Interviewer: The target is a Rap1a immunity protein domain-containing protein from Rhizobiaceae, possibly just one domain of it.

Its sequence is MTRLFLAASLLIGASPAFALSGAELQQQDRSFAMGYVQGQIEFWLSTWDDDAEARARKARQTTCINNGQIAPGTFLDTVVAYMSRNPKRLSEPAVAAVLQTLGEICGE

The starting design, an 84-residue minibinder, is DLEELLLYYLERARKIMEKFFEEFEEQLAELLGKNDDDYDEDYIKYLLARGVGFIYFAQQFLEFLKNRLKKEEKKKKKKKKKKK

Predicted structure:
């Protein structure tokens, strides 16, 4: 009970305060930023859409990540580079830059 | 069939979240059981952040699904009224 309550408290407290923008992601400690991006990729690639094209795209991206063994640090550095080329993403939720970077590395 | 697909995604999302939290709780319990000289602050930060990023996106996805269901319910009501 106590350990479940502690975990739930962290998750409840994190949800509204951790909707990070691209700029806020860059300000985070590197280990935190790496995990944040990795968790978003893991959820995104675990979902399936009713659109066959979208399903095929996620399957290709999953294969790309798994076969390429792309390190979380390398992926984070690529996301940061993407935002340098696309500064409008700094004021948007970081997940937008994450998904666009995934598409650039692994194809759309 | 849209309703069947949405129910599939909701059940899949529930299973993914359950599995993630089971693994996360297990990994956290292992770290708390280690003595101080095995402590890896960077890995703990990474693991916690992974949970935050995962949960945030999962919440956005579930909100998207909920809004699609509401739109389809309104669409069905309009078609029913037009046929009458």
């Amino acid at each position: 009970m106590t350990r479940l309550f502690l975990a739930a408290s962290l998750l409840i407290g994190a949800s509204p305060a951790f909707a990070l923008s691209g700029a806020e992601l860059q300000q985070q400690d590197r280990s935190f930023a790496m995990g944040y991006v990795q968790g978003q990729i893991e959820f995104w690639l675990s979902t399936w859409d009713d659109d066959a094209e979208a399903r095929a795209r996620k399957a290709r991206q999953t294969t790309c990540i798994n076969n390429g063994q792309i390190a979380p640090g390398t992926f984070l550095d690529t996301v940061v580079a993407y935002m340098s080329r696309n500064p409008k993403r700094l004021s948007e939720p970081a997940v937008a830059a994450v998904l666009q970077t995934l598409g650039e590395i692994c194809g759309e | 069939d849209l309703e069947e697909l949405l129910l599939y995604y909701l059940e899949r999302a529930r299973k993914i979240m359950e599995k993630f939290f089971e693994e996360f709780e297990e990994q956290l319990a292992e770290l708390l059981g280690k003595n101080d000289d095995d402590y890896d602050e960077d890995y703990i930060k990474y693991l916690l952040a992974r949970g935050v990023g995962f949960i945030y996106f999962a919440q956005q996805f579930l909100e998207f699904l909920k809004n699609r269901l509401k739109k389809e319910e309104k669409k069905k009501k309009k078609k029913k009224k037009k046929k009458k």

What is the site like?

Designer: It centres on a target helix running from Ser31 to Ser46, with small Gly35 and Gly39 among the aromatics Phe32, Tyr36 and Phe43. The binder's second helix lies along it, while its first helix reaches the loop around the target's Trp48. All structures and binding effects here come from computation, not measurement.

Interviewer: Call the best design so far the parent. Does the F54I mutant bind less well than the parent?

Designer: No, it is predicted to bind just as well. In the binder's second helix, Phe54 rests against the target's Gly39, Glu42 and Phe43. Isoleucine loses Glu42 but keeps the others, so a smaller hydrophobic group seems sufficient. The parent stays.

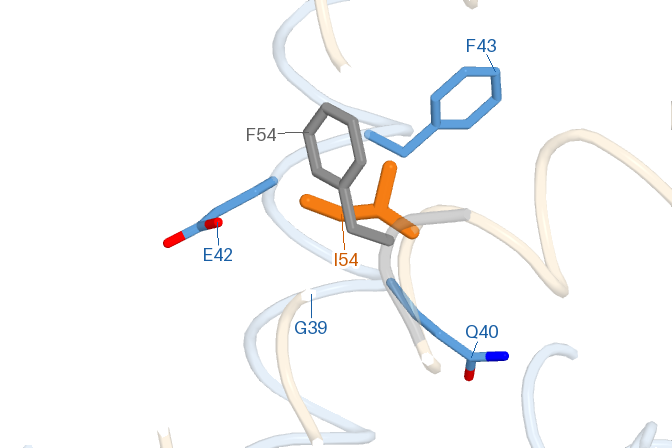
F54I beside target Gly39, Gln40, Glu42 and Phe43, with the old side chain gray, the new one orange and target residues blue. Here and below, any dashes link polar atoms that lie close in one sampled model; some don't hold up in repeat predictions, and the text doesn't count them.

Interviewer: Is binding enhanced by A29L?

Designer: No, predicted binding is essentially unaltered. Ala29, in the binder's first helix, has no lasting target contact. Leucine reaches the target's Arg3, while binder Tyr9 and Arg12 lose hydrogen bonds to the target's backbone and Tyr9 finds target Asp50 instead. The swap is dropped.

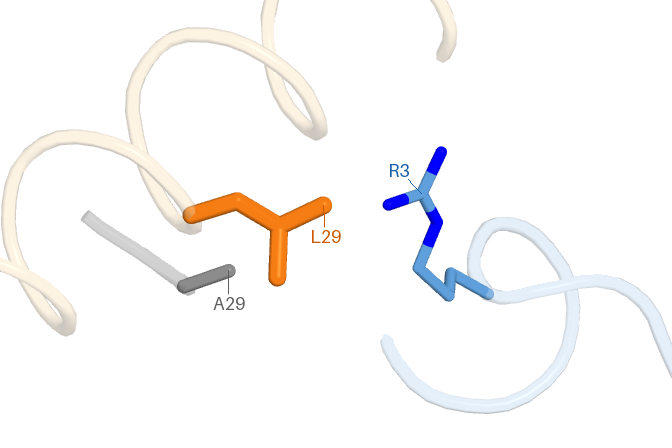
A29L with the target's Arg3.

Interviewer: Does F61H gain or lose affinity?

Designer: Neither; computed affinity is conserved. Phe61, in the binder's second helix, leans on the target's Phe43. Histidine keeps that contact and adds target Thr47, so a more polar ring appears acceptable. We keep the parent.

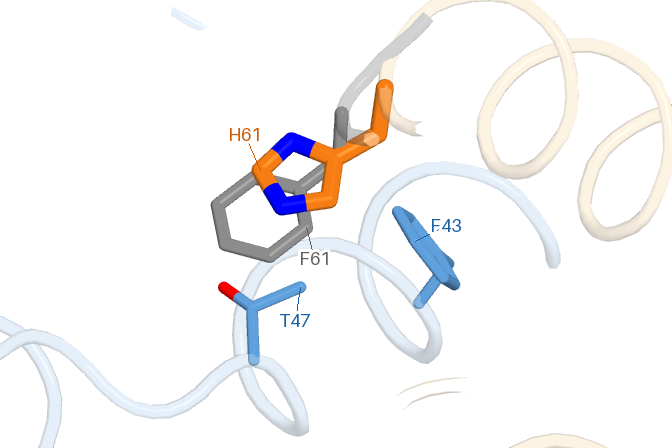
F61H beside target Phe43 and Thr47.

Interviewer: Does the A29E mutant bind more tightly?

Designer: No, modelled binding is essentially unchanged. Like alanine, glutamate makes no steady contact with the target, so the added charge has no evident partner. Ala29 stays in the binder.

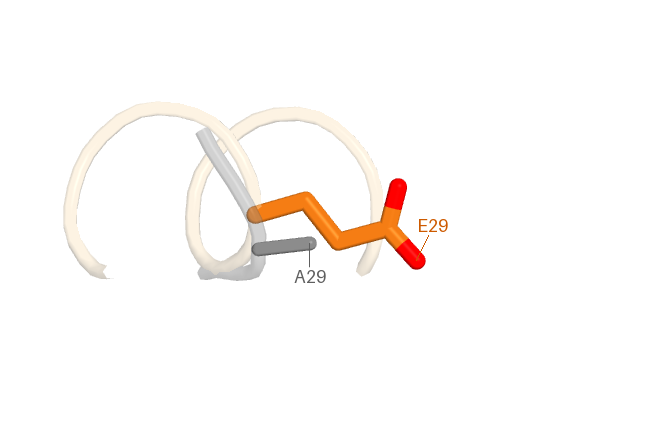
A29E, with the old binder laid onto the new pose and no target residue near enough to draw.

Interviewer: Should I expect K45M to boost binding?

Designer: No, expect no change. Lys45, early in the binder's second helix, forms a salt bridge with the target's Asp29 and touches Ser31. Methionine gives up the charge pair but contacts target Ser31 and Phe32, which may be an even trade. It isn't kept.

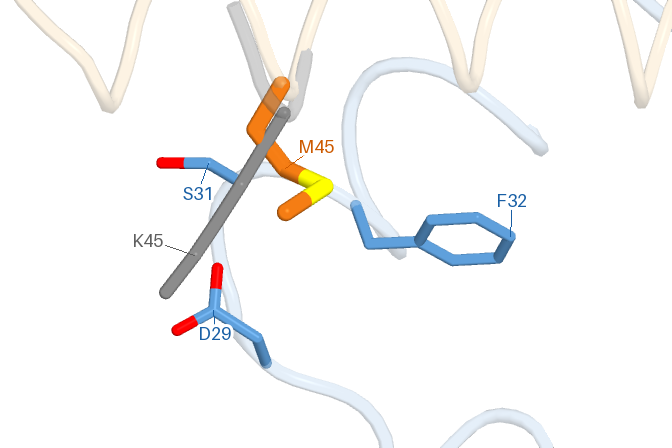
K45M with target Asp29, Ser31 and Phe32.

Interviewer: What does F54W do to affinity?

Designer: It leaves predicted affinity alone. Tryptophan, like isoleucine, covers the target's Gly39 and Phe43 and loses Glu42. This spot seems to accept hydrophobic groups of quite different sizes without rewarding bulk. The binder retains Phe54.

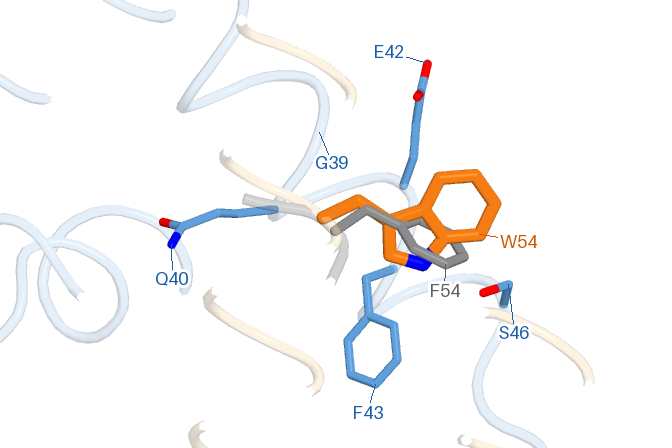
F54W amid target Gly39, Gln40, Glu42, Phe43 and Ser46.

Interviewer: Does Y46F/A49S bind less well than the parent?

Designer: No, just as well, by prediction. Both positions are in the binder's second helix. Phe46 keeps tyrosine's contacts with the target's Met34, Gly35, Gln38 and Pro72, suggesting the hydroxyl is dispensable. Ala49 sits against target Phe32 and Gly35; serine also reaches Tyr36 and hydrogen-bonds to the backbone of Phe32 and Tyr36. The pair brings no net benefit and is set aside.

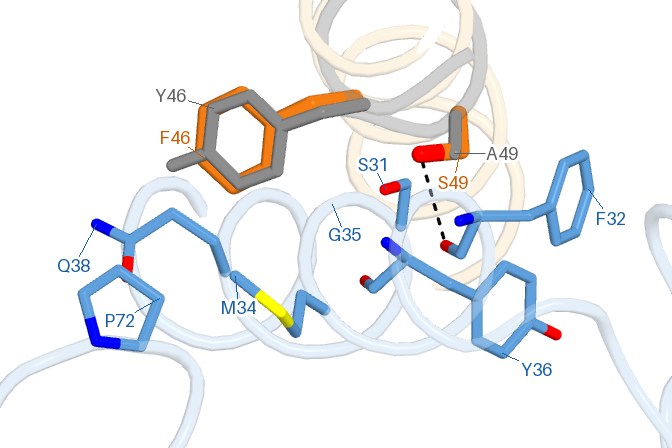
Y46F/A49S with target Ser31, Phe32, Met34, Gly35, Tyr36, Gln38 and Pro72.

Interviewer: Is binding enhanced by A49F?

Designer: No, it is essentially unaltered in the model. Phenylalanine extends alanine's contacts to the target's Phe18 and Tyr36, and its backbone hydrogen-bonds to that of Tyr36. Binder Arg12, meanwhile, loses its bond to target Ser46. The large ring fits but earns nothing overall, so the parent stands.

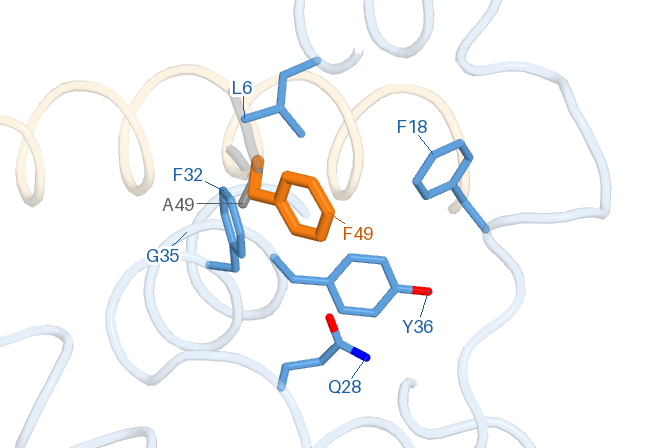
A49F among target Leu6, Phe18, Gln28, Phe32, Gly35 and Tyr36.

Interviewer: Does A49G gain or lose affinity?

Designer: It gains predicted affinity. Glycine gives up alanine's packing against the target's Phe32 and Gly35 and makes a backbone hydrogen bond with Tyr36. Next door, binder Arg50 bonds backbone to backbone with target Gly35, and binder Leu48 meets target Phe32. Binder Ile16 also reaches target Phe43, though the first helix loses bonds to target Ser46 and Trp48.

Phenylalanine made the Tyr36 bond too, so that bond alone is an unlikely explanation. I infer that having no side chain lets the helices settle closer together. This mutant becomes the parent.

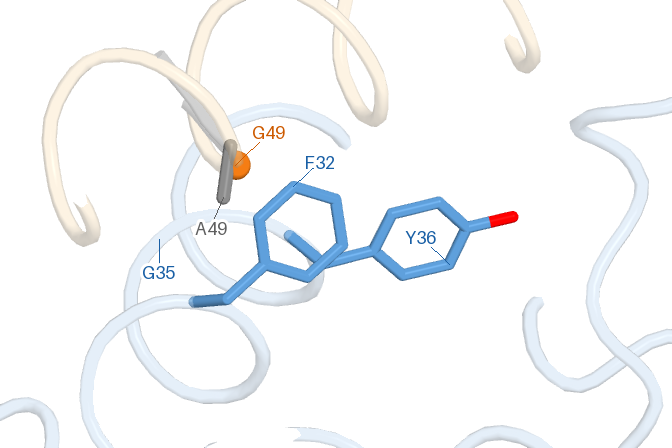
A49G facing target Phe32, Gly35 and Tyr36.

Interviewer: Does F57M bind more tightly than this new parent?

Designer: No, computed binding is essentially unchanged. Phe57, in the binder's second helix, occupies a mostly hydrophobic pocket of target Gln40, Phe43, Trp44, Val95 and Leu99. Flexible methionine reaches all but Leu99, so the pocket apparently doesn't require a ring. The parent is unchanged.

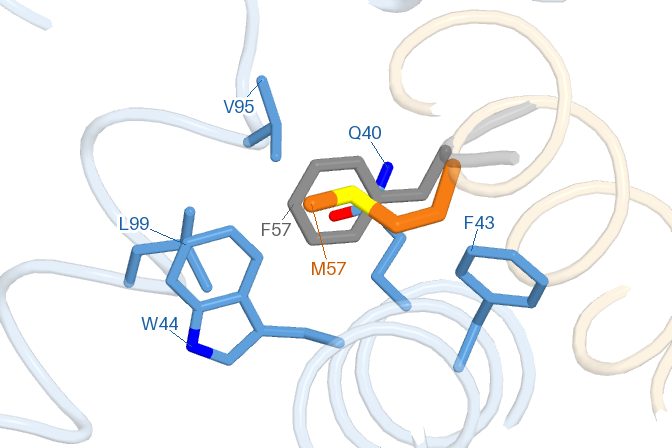
F57M with target Gln40, Phe43, Trp44, Val95 and Leu99.

Interviewer: Should I expect Y56H to boost binding?

Designer: No, expect no change. The binder's Tyr56 touches the target's Ala19. Histidine keeps that and hydrogen-bonds to target Tyr36, but other binder residues lose hydrophobic contacts with target Leu10 and Phe18, perhaps cancelling the benefit. Tyrosine stays.

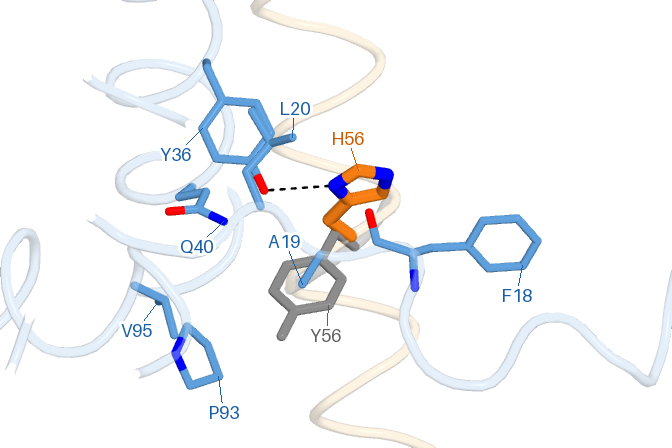
Y56H near target Phe18, Ala19, Leu20, Tyr36, Gln40, Pro93 and Val95.

Interviewer: What does Q59K do to affinity?

Designer: Nothing appreciable, according to the prediction. Gln59, in the binder's second helix, only grazes the target's Ala14 and Ser15, and lysine has no stable contact. There seems little to lose at this fringe position. We leave the swap out.

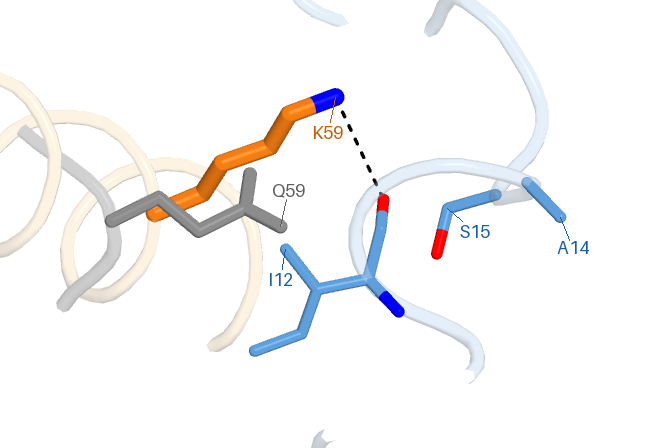
Q59K near target Ile12, Ala14 and Ser15.

Interviewer: Does K45L bind less well than the parent?

Designer: No, it is modelled as binding just as well. Leucine abandons lysine's contacts with the target's Asp29 and Ser31 and meets Arg3 and Leu4 instead. As with methionine, the salt bridge looks replaceable by packing. The binder keeps Lys45.

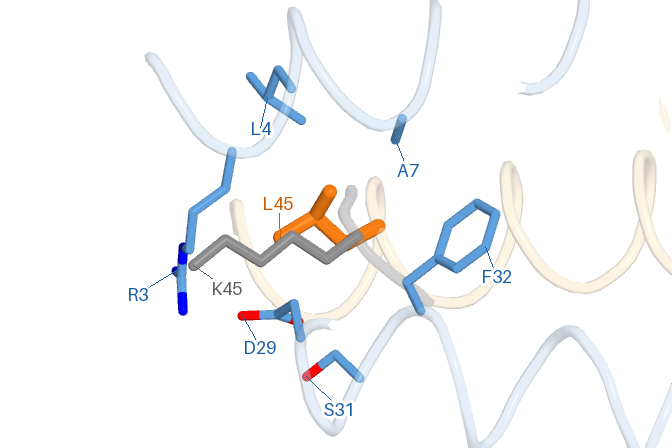
K45L with target Arg3, Leu4, Ala7, Asp29, Ser31 and Phe32.

Interviewer: Is binding enhanced by I55M?

Designer: No, predicted binding is essentially unaltered. Ile55, in the binder's second helix, nestles against the target's Leu10, Leu11 and Ala14. Methionine holds only Leu10, which suggests that some of this hydrophobic contact is expendable. The parent carries on.

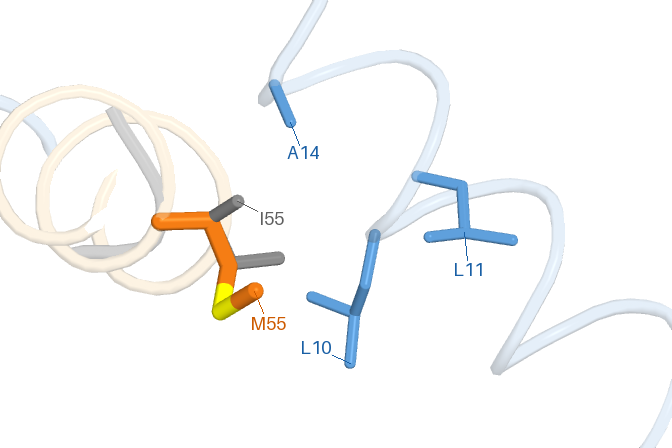
I55M beside target Leu10, Leu11 and Ala14.

Interviewer: Does I55K gain or lose affinity?

Designer: It gains affinity in the prediction. Lysine trades isoleucine's packing for hydrogen bonds to the target's backbone at Leu11, Gly13 and Ser15, and it touches Ala17. The binder's first helix also picks up target Leu4, Leu11 and Ile12 while losing Leu10. Exposed backbone carbonyls suit a lysine's amino group, which may explain why it helps where methionine doesn't. This is the new parent.

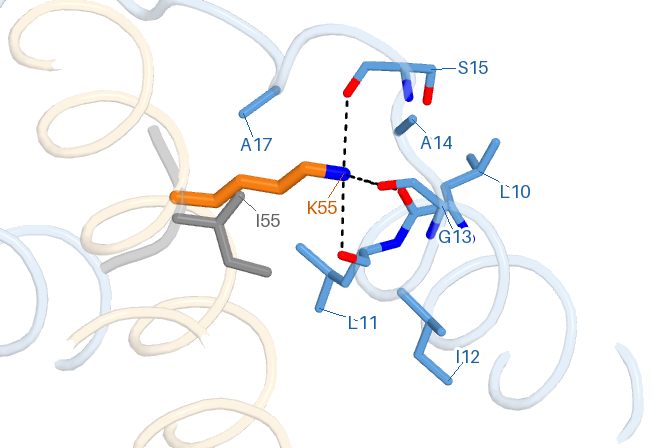
I55K alongside the target stretch from Leu10 to Ser15, and Ala17.

Interviewer: Does I44V/F57M bind more tightly?

Designer: Yes, it is predicted to bind more tightly. In the binder's second helix, Ile44 touches the target's Leu4, whereas valine has no lasting contact. Met57 again fills the pocket without reaching target Leu99. Binder Tyr56 gains target Val95 and binder Phe61 gains target Thr47, while the first helix lets go of target Leu4, Leu11 and Ile12.

F57M alone was neutral on an earlier parent and I44V is untested alone, so I can't credit either. Both are carried forward.

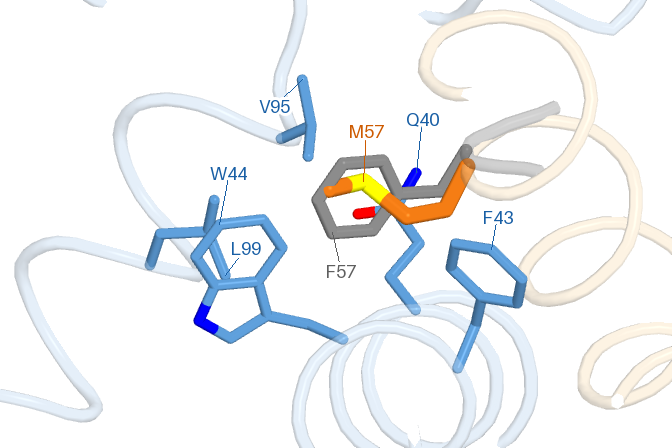
The F57M swap with target Gln40, Phe43, Trp44, Val95 and Leu99.

Interviewer: Should I expect E73Y to boost binding?

Designer: No, expect a decline. Position 73 lies far along the binder's second helix, where neither glutamate nor tyrosine holds a contact with the target. Binder Leu32 even regains target Leu4, so the contacts don't explain the result. The swap is rejected.

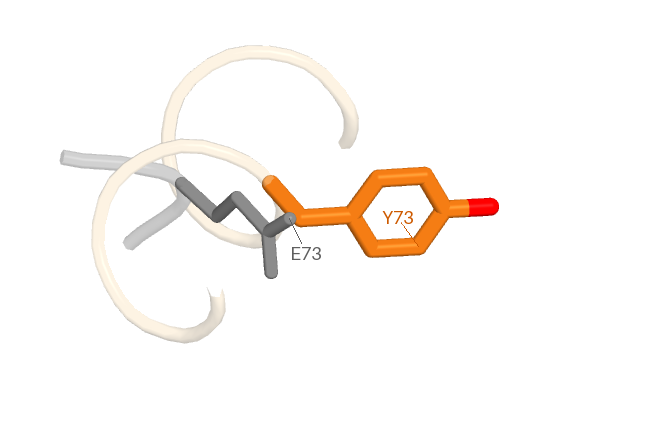
E73Y, with no target residue close enough to draw.

Interviewer: What does F20L do to affinity?

Designer: It reduces predicted affinity sharply. In the binder's first helix, both phenylalanine and leucine only brush the target's Glu42. Yet binder Tyr9 loses its hydrogen bond to target Asp50, and binder Ile16 loses target Phe43. The ring may brace the binder and hold that helix in position. Phe20 stays.

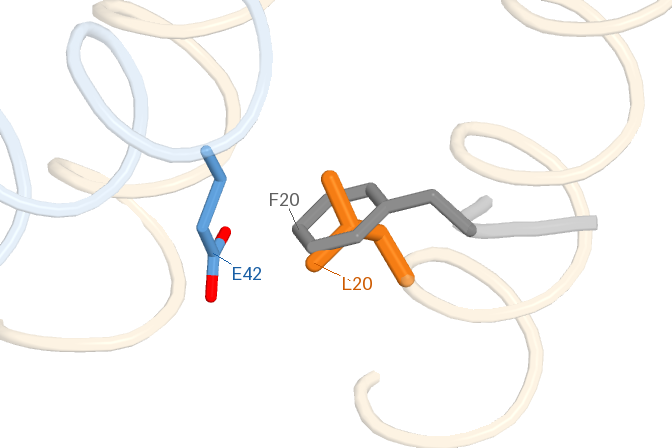
F20L near target Glu42, with the old binder laid onto the new pose.

Interviewer: Does K34T/G49L bind less well than the parent?

Designer: Yes, far less well by prediction. Lys34, in the binder's connecting loop, makes a backbone hydrogen bond to the target's Arg3, which disappears with threonine. Leu49 presses against target Phe32, Gly35 and Tyr36 but lacks glycine's backbone bond, and binder Val52 loses target Phe32. Leucine may undo the close approach, but phenylalanine here was no worse than alanine, and the loop swap could contribute. Neither is kept.

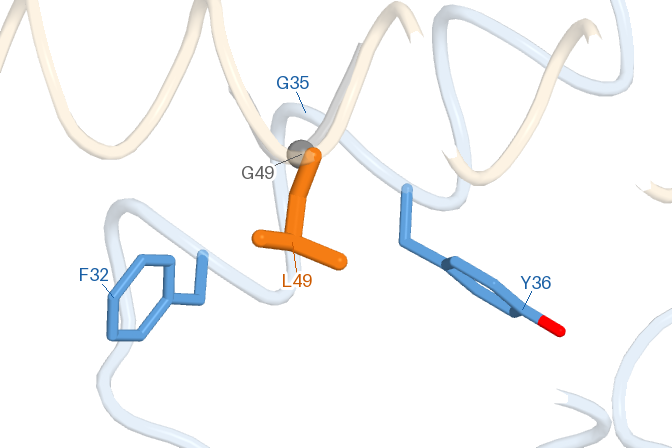
The G49L swap facing target Phe32, Gly35 and Tyr36.

Interviewer: Which design is best overall?

Designer: The one carrying I44V/A49G/I55K/F57M. It is predicted to bind far better than the start, with a confidently modelled interface.

Its sequence is DLEELLLYYLERARKIMEKFFEEFEEQLAELLGKNDDDYDEDYVKYLLGRGVGFKYMAQQFLEFLKNRLKKEEKKKKKKKKKKK

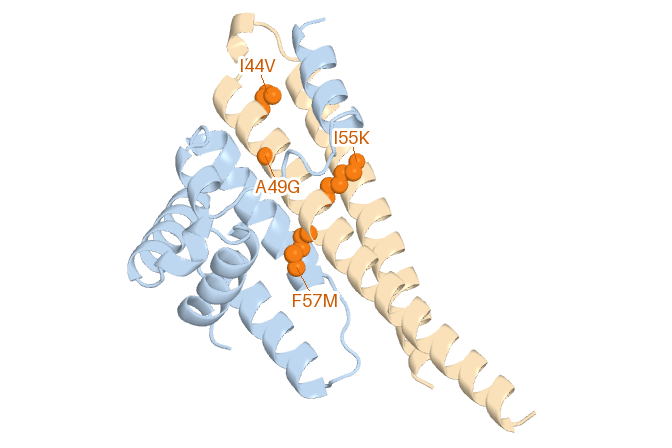
The whole final complex, with the target pale blue, the binder pale orange and side chains that differ from the start as orange spheres.

Interviewer: So what does this target want from a binder?

Designer: The predictions favor a helix lying close along the target's Gly35 and Gly39 face. On the binder, that means glycine at 49, with Arg50 bonding to the target's backbone and pairing with target Glu42. Around them they favor a ring at 46, Val52 against the target's aromatics, and hydrophobic groups at 54 and 57, where the exact shape is flexible. A ring at 61, polar or not, suits target Phe43.

At binder position 55 they favor lysine over the hydrophobic options tried, although in the final model it simply rests against target Ala14, so its hydrogen bonds may be transient. The binder's first helix adds a second patch: Leu5, Tyr8, Tyr9 and Arg12 surround target Trp48, and Tyr9 hydrogen-bonds to target Asp49 and Asp50.

The predictions argue against shrinking binder Phe20 to leucine or replacing Glu73 with tyrosine, however little those positions touch the target, and against combining Thr34 with Leu49. Extra contacts at binder positions 29, 56 and 61 bring no predicted gain on their own.